A binder for this site on a 4'-phosphopantetheinyl transferase domain-containing protein from Halomonas faced a mixed chemical problem. The surface combined β-strands rich in hydrophobic side chains, helices bearing aromatic rings, and scattered charges. Covering the nonpolar parts meant displacing water without stranding a polar group.

The target sequence: MAGLATVPVGIDIEHTRSRHRDRIEELIEFLPEAIVRRAILESADPLDSFYRAWTLHEALFKLDSLCGSTPGHVLETRLSRLLPDGDVQAWQWQHEGWTLSLCSHQRRLVIHSLPRLAIKESWLPSQTLPQ

The starting binder, a minibinder of 93 residues: HLRYRRRPVDAEAVARRARRILERAERGEGIDPSEILLIPVEANGNARYFIIVLSERVLGRPRIVELHVRPDGSRSAYEEDPRSSGFPEIFDR

Structure prediction before any mutation:
């Protein structure tokens, strides 16, 4: 039986916990990629940037699981896969303390608009949710 | 042992919920982020909707339901097992 007709999509959403603002330098040390840790520290809002990175890790973990490559841990995923030469595309949305990330291998995925979004750009993916 | 898991749920009930959300949006009421998000996604002629219930939490996480609508009109829906992903315990403190 062919059970592979559906295009897999990983998705994660988190509400920002303000108590993490004073712990960012500690929390980013769990993230495996130095370029990501640097982007968080150099961003205008490191707390929001941390949640952007973390929800991408979760979305990638779910995508990999749906595709049959089950990583043992969320932190085994790599955000470098989202660079322009990588194999995954991602979309992000942040609004009023919520951060949402979606990712897929499918480049022609159409994500219809959400209410008013603010996206902070960094080295991360080439595609963002519409404002 | 952390594994992403999801289970089938009543697709007709999920579709009715999604329709009500879309009808509110058509009336210009928008989506209320304190209650629910509806994210329409389209791929290869298949419509997909992620329905995220922000007002309900299981293990501190919003419920995420995925609805698939195929070109022949058939539907299936899946709810994410909240234990199948998550922050390390340190992040949640």
């Amino acid at each position: 039986m062919a059970g592979l007709a559906t295009v897999p999509v990983g998705i994660d959403i988190e509400h920002t916990r303000s108590r993490h603002r004073d712990r960012i330098e500690e929390l980013i040390e769990f993230l495996p990629e130095a370029i990501v840790r640097r982007a968080i520290l150099e961003s205008a809002d490191p707390l929001d940037s941390f949640y952007r990175a973390w929800t991408l890790h979760e979305a990638l973990f779910k995508l990999d699981s749906l595709c049959g490559s089950t990583p043992g841990h969320v932190l085994e995923t790599r955000l470098s896969r989202l660079l322009p030469d990588g194999d995954v595309q991602a979309w992000q949305w942040q609004h009023e303390g919520w951060t949402l990330s979606l990712c897929s291998h499918q480049r022609r995925l159409v994500i219809h608009s959400l209410p008013r979004l603010a996206i902070k750009e960094s080295w991360l993916p080439s595609q963002t949710l519409p404002q | 042992h952390l594994r992403y898991r999801r289970r089938p749920v009543d697709a007709e009930a999920v579709a009715r919920r999604a329709r009500r959300i879309l009808e509110r949006a058509e009336r210009g009421e928008g989506i209320d982020p304190s209650e629910i998000l509806l994210i329409p996604v389209e791929a290869n002629g298949n419509a997909r909707y992620f329905i995220i219930v922000l007002s309900e939490r299981v293990l501190g996480r919003p419920r995420i339901v995925e609805l698939h609508v195929r070109p022949d009109g058939s539907r299936s829906a899946y709810e994410e097992d909240p234990r199948s992903s998550g922050f390390p315990e340190i992040f949640d403190r």

Every structure and every statement about binding here came from computation, not measurement. At the start, the binder's second strand paired with the target strand carrying V110 and H112, while its second helix lay against target F30, Y51 and W54. Each step altered the best design so far, and all substitutions refer to the binder.

Predicted affinity for the R3N+R61M variant went down. Binder R61, on the fifth strand, had formed salt bridges with target D12 and E14, despite lying near the like charge of target K62. Neutral methionine made no lasting contact. Loop position 3 touched the target only lightly with either residue, so the lost charge pairing was the likelier cause.

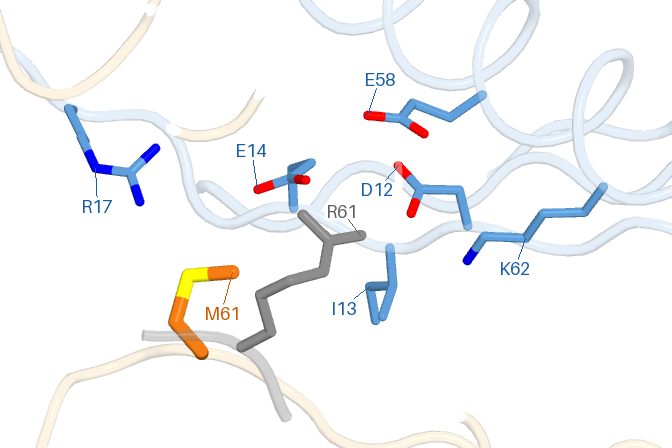
R61M near target D12, E14 and K62, with the old side chain gray, the new one orange and the target's residues blue. The close-ups each come from a single predicted structure, whose polar contacts are dashed; a bond that most other predictions lack is treated as absent in the text.

With L38A+P40I+H68R, the binder's affinity was expected to fall. Binder P40, on the second strand, had rested against target H112 and shared a backbone hydrogen bond with it, whereas isoleucine only grazed that strand. Position 38 made little contact in either form, and R68 exchanged contact with target T6 for a hydrogen bond to the backbone of target V7. Looser strand pairing was a plausible explanation.

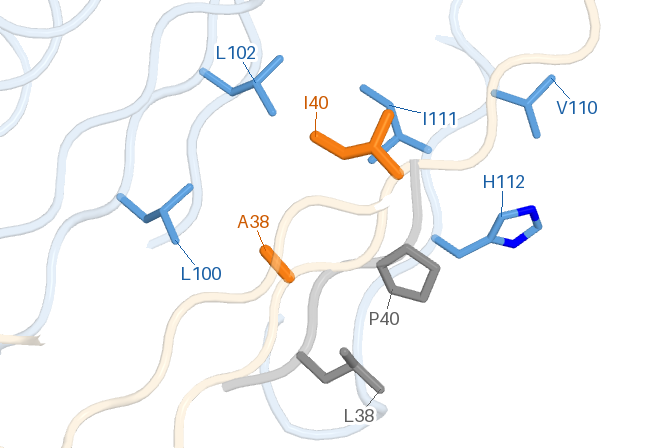
P40I and L38A beside target V110, I111 and H112.

For Y4L+I64K, the prediction was far worse, and the complex could not be modelled reliably. Binder Y4, in a loop, had lain across target K62, S65 and L66, and binder I64, on the fifth strand, had touched target I11. Either removing the ring or placing a charge against a hydrophobic neighbor could have been responsible.

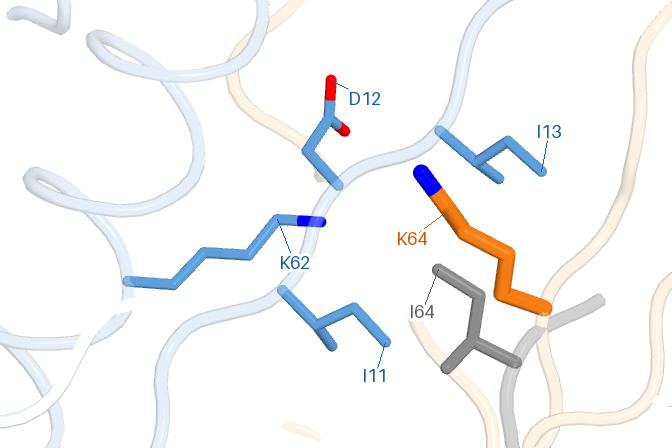
I64K near target I11, D12 and K62, with the variant laid onto the earlier design's pose.

Predicted affinity for the E42Q+I90V+D92K variant stayed about the same. Glutamine kept the second strand's backbone hydrogen bond to target V110, an interaction that needs no side-chain charge. The shorter V90 lost contact with target F30, and the backbone at position 92 bonded to target R17 in place of R19. With no net gain, the starting design was retained.

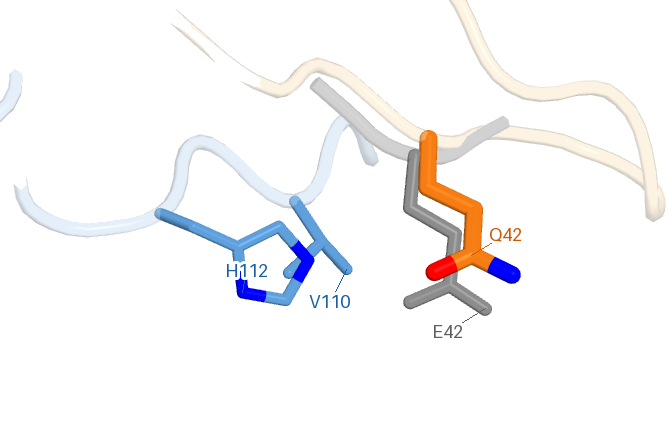
E42Q beside target V110 and H112.

Should the binder carry R6H+V41I+F87L, the model indicated, its affinity would fall. The strand residues H6 and I41 kept their predecessors' contacts, with target L66 and with target L109 and I111 respectively. On the second helix, however, F87 had touched target E14, Y51 and W54 and made a backbone hydrogen bond to target E58. Leucine reached only W54, suggesting that this hollow suited a broad, flat ring.

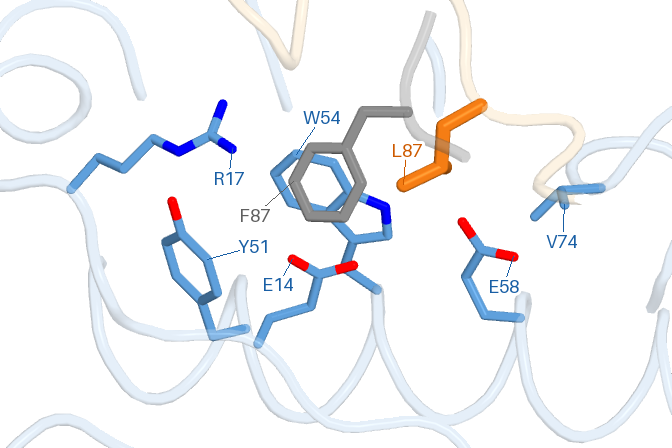
F87L among target E14, Y51, W54 and E58.

L37M+R93L drew a prediction of little difference. On the second strand, flexible methionine preserved leucine's contact with target W93 and also reached target L100, while the binder's terminal residue stayed peripheral. Binder D92 lost its backbone hydrogen bond to target R19. These small changes were not carried forward.

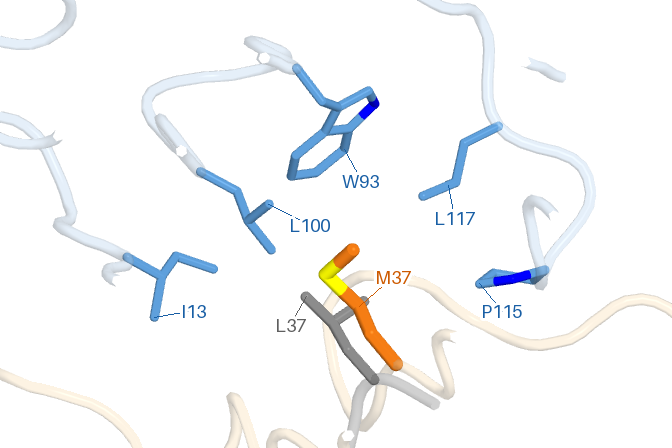
L37M near target W93 and L100.

Predicted affinity for the G28S+F91A variant was essentially unchanged. Loop position 28 stayed clear of the target, but binder F91, on the second helix, had touched target L27, F30, F50 and W54. Alanine gave up all of this, and its backbone bonded to target R17 and R19 instead of H20. Binder R93 moved against target F30, perhaps compensating. A well-surrounded ring was evidently not always indispensable, but the starting design remained the best so far.

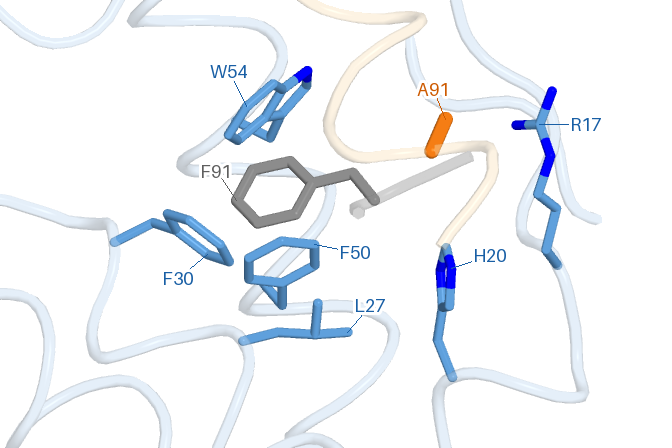
F91A among target L27, F30, F50 and W54.

With N44R+R48P+F87Y, affinity was predicted to fall sharply, and the binder shifted on the target. Its loop residue N44 had hydrogen-bonded to target Q106, whereas arginine lay against target R108, a like charge. Proline removed the hydrogen bond from binder R48 to the backbone of target V7 and may have distorted the third strand. Y87 kept target W54 but left E14, Y51 and E58 for H73 and V74. The damage could not be assigned to any single substitution.

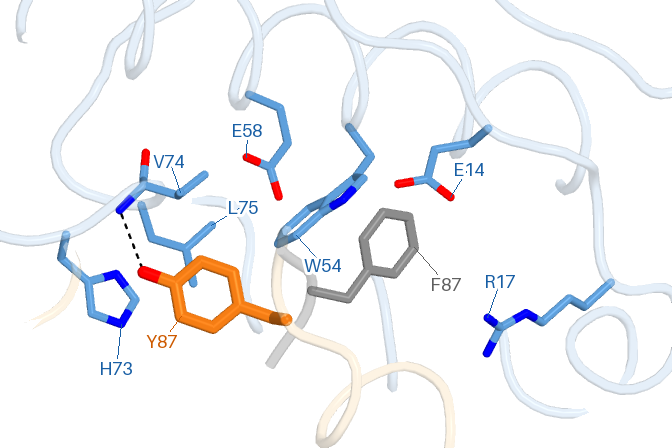
F87Y with target E14, W54, E58, H73 and V74.

For Y4V+V41S, the computed verdict was far worse, with no trustworthy binding arrangement. Binder V41 had fitted against target L109 and I111, a greasy surface poorly suited to a small polar serine. Valine at position 4 was also probably too short to span the target helix as tyrosine had.

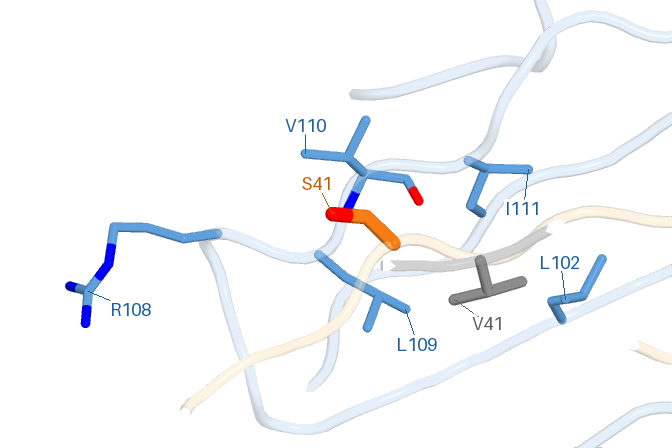
V41S near target L109 and I111, with the variant laid onto the earlier design's pose.

Predicted affinity for the R6E+E42P+F50A variant dropped steeply, and its placement was uncertain. Proline has no amide hydrogen and could have disrupted the pairing of binder position 42 with target V110. Alanine removed the third-strand ring that had covered target V9, I11 and L102, while glutamate reversed the charge beside target L66.

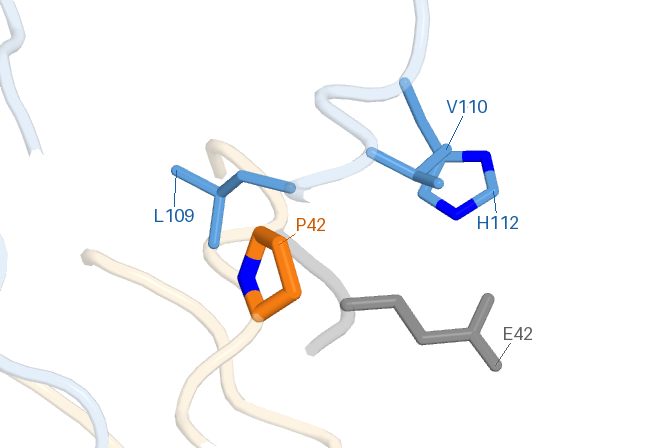
E42P beside target V110, with the variant laid onto the earlier design's pose.

Should the binder carry Y4A+R61N, its modelled affinity would fall far. No dependable complex emerged. The variant lacked both the ring that had lain over target K62, S65 and L66 and the charge that had paired with target D12 and E14. Because the earlier variant lacking R61 had suffered less, suspicion fell more heavily on the loss of binder Y4.

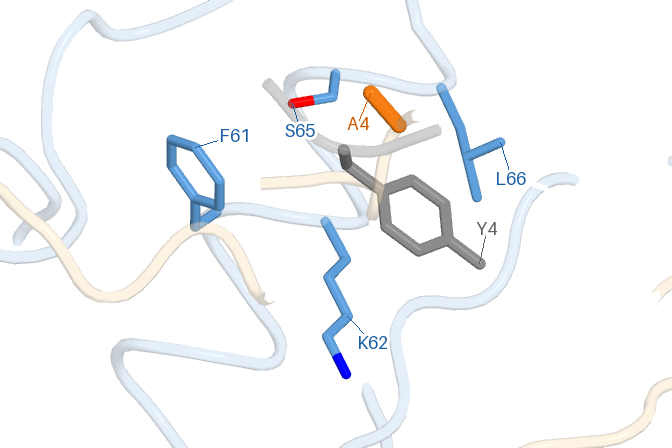
Y4A near target K62, S65 and L66, with the variant laid onto the earlier design's pose.

For G86Y+I90L, the prediction was better. Both lay on the second helix. I90 had touched only target F30, whereas leucine settled among target H20, L27, F50 and W54 and made a backbone hydrogen bond to H20, partly taking over from binder F91. Y86 lost glycine's backbone bond to target E58 and found no stable partner, although binder R61 gained a salt bridge to E58. The contacts pointed toward a better fit at position 90, and both substitutions were carried forward.

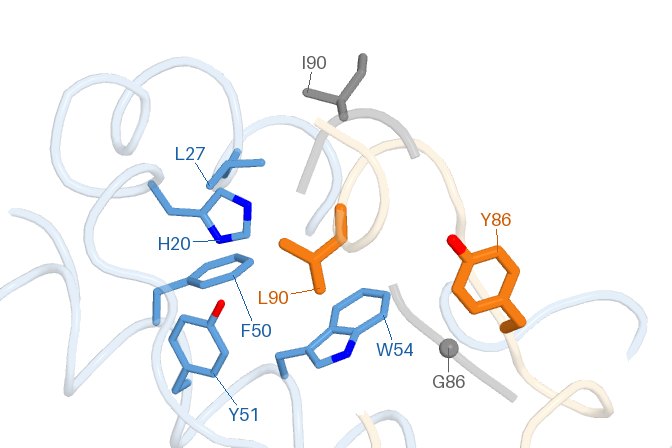
I90L and G86Y with target H20, L27, F50 and W54, the old binder laid onto the new pose.

Predicted affinity for the R6I+F50A variant went down markedly. Isoleucine lost the contact with target L66, and alanine left target V9, I11 and L102 without their aromatic partner. The binder slid, so that its I39 replaced P40 in pairing with target H112. Binder F50 may therefore have helped hold the strands in register, although it was never changed alone.

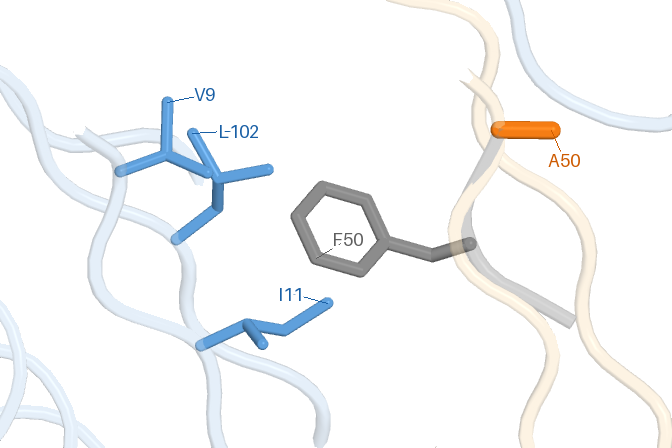
F50A opposite target V9, I11 and L102.

With L22R+P40V+L90Y, affinity was predicted to rise greatly. The binder repositioned, and R22, on its first helix, reached target L114, which leucine had not. Binder A25 and I31 also closed on target L114 and P115 respectively. Valine, a good strand former, kept the backbone bond to target H112 that the earlier isoleucine variant had lost. Y90 lay among target F30, W54, H73 and L75 and hydrogen-bonded to H73, suiting a site both aromatic and polar. These gains apparently outweighed binder R61's lost salt bridges to target D12 and E58, and the three substitutions together gave the new best design so far.

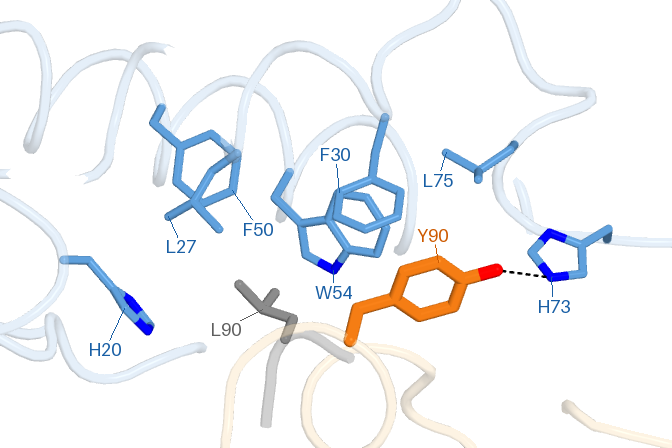
L90Y among target F30, W54, H73 and L75.

Y4Q+R22L+V40T was computed to be far worse, and the binder could not be placed with confidence. Y4 had by now extended its contacts to target F61, and glutamine offered no comparable flat surface. The variant also undid the arginine beside target L114 and put a hydroxyl next to target H112. The result fitted the earlier losses of Y4 without isolating it.

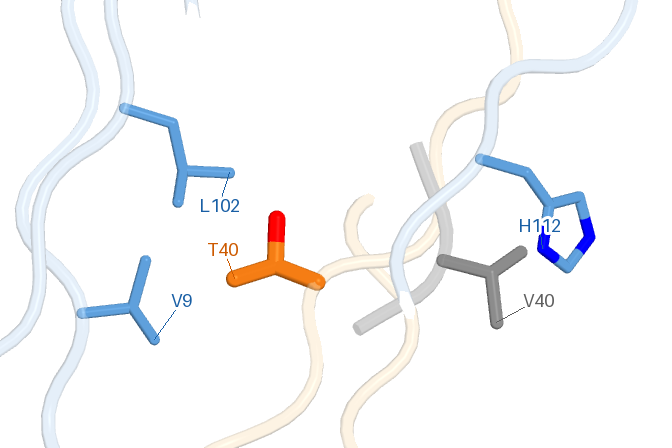
V40T near target H112, with the variant laid onto the earlier design's pose.

Predicted affinity for the R22L+L38S variant fell a long way. Leucine at position 22 still touched target L114. Binder L38, once idle, had come to lie against L114 and share a backbone hydrogen bond with it, and serine lost both interactions. Binder A25 and P33 also lost their contacts. The end of the paired strands seemed to have loosened, although the loss of arginine may have contributed.

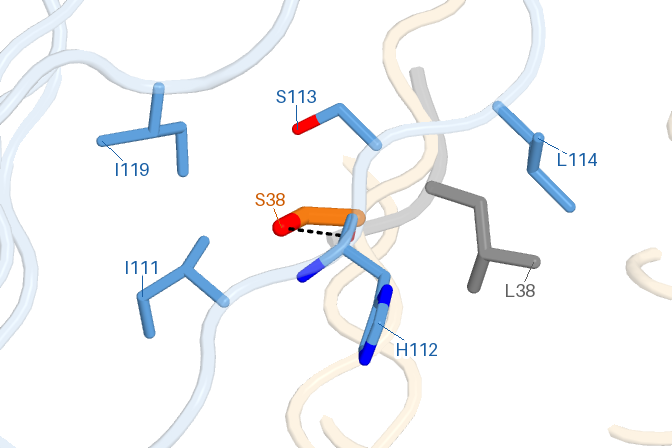
L38S beside target H112, S113 and L114.

Should the binder carry N46S+L54W+F87H, its predicted affinity would fall. Serine lost the third-strand hydrogen bond from N46 to the backbone of target A5. In a binder loop, tryptophan kept target W98 and added I13 and H15. The smaller, more polar H87 hydrogen-bonded to target E58 but gave up E14, R17 and Y51, and the binder shifted. The added contacts apparently did not repay these losses.

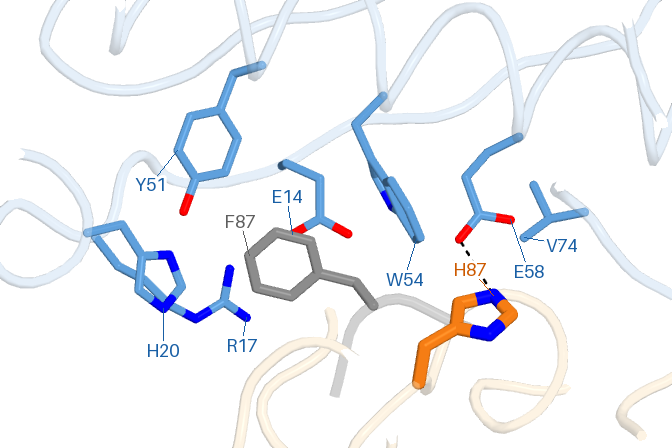
F87H among target E14, R17, Y51, W54 and E58.

The best design overall came from the L22R+P40V+L90Y step and differed from the start by L22R+P40V+G86Y+I90Y. It was predicted to bind far better, with a confidently modelled interface in which binder Y86 now lay against target E58, F61, H73 and V74.

The final sequence: HLRYRRRPVDAEAVARRARRIRERAERGEGIDPSEILLIVVEANGNARYFIIVLSERVLGRPRIVELHVRPDGSRSAYEEDPRSSYFPEYFDR

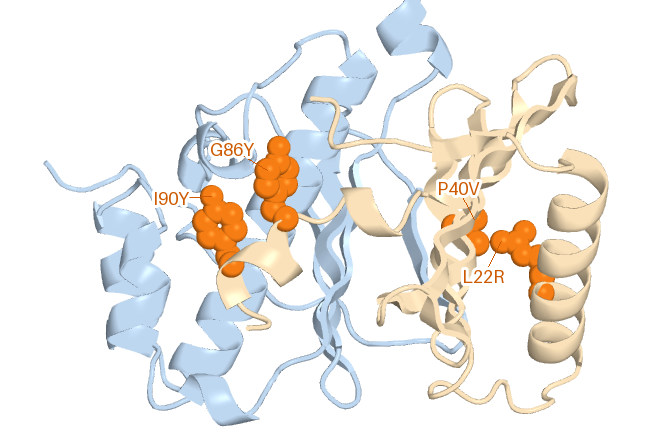
The final complex, with the target pale blue, the binder pale orange and the side chains that differ from the start as orange spheres.

The predictions favored a binder whose second strand paired through positions 38, 40 and 42 with target L114, H112 and V110, with hydrophobic side chains from 37 to 41 and phenylalanine at 50 over target V9 and I11. They also favored rings against the target's helices: tyrosine at binder position 4 across target F61 to L66, phenylalanine at 87 by target Y51 and W54, and tyrosines at 86 and 90 near target H73. Arginine suited binder position 61 beside target E14 and position 22 beside target L114, while hydrogen-bonding side chains at 44, 46 and 48 met the target's N-terminal backbone.

Binder positions 37, 91 and 92 tolerated the replacements tried, as did 42 when given glutamine. The predictions disfavored variants that replaced binder Y4, F50 or F87, put serine or lysine at the hydrophobic positions 38, 41 or 64, or introduced proline at 42 or 48. Since the substitutions always came in groups, these preferences remained inferences about individual positions.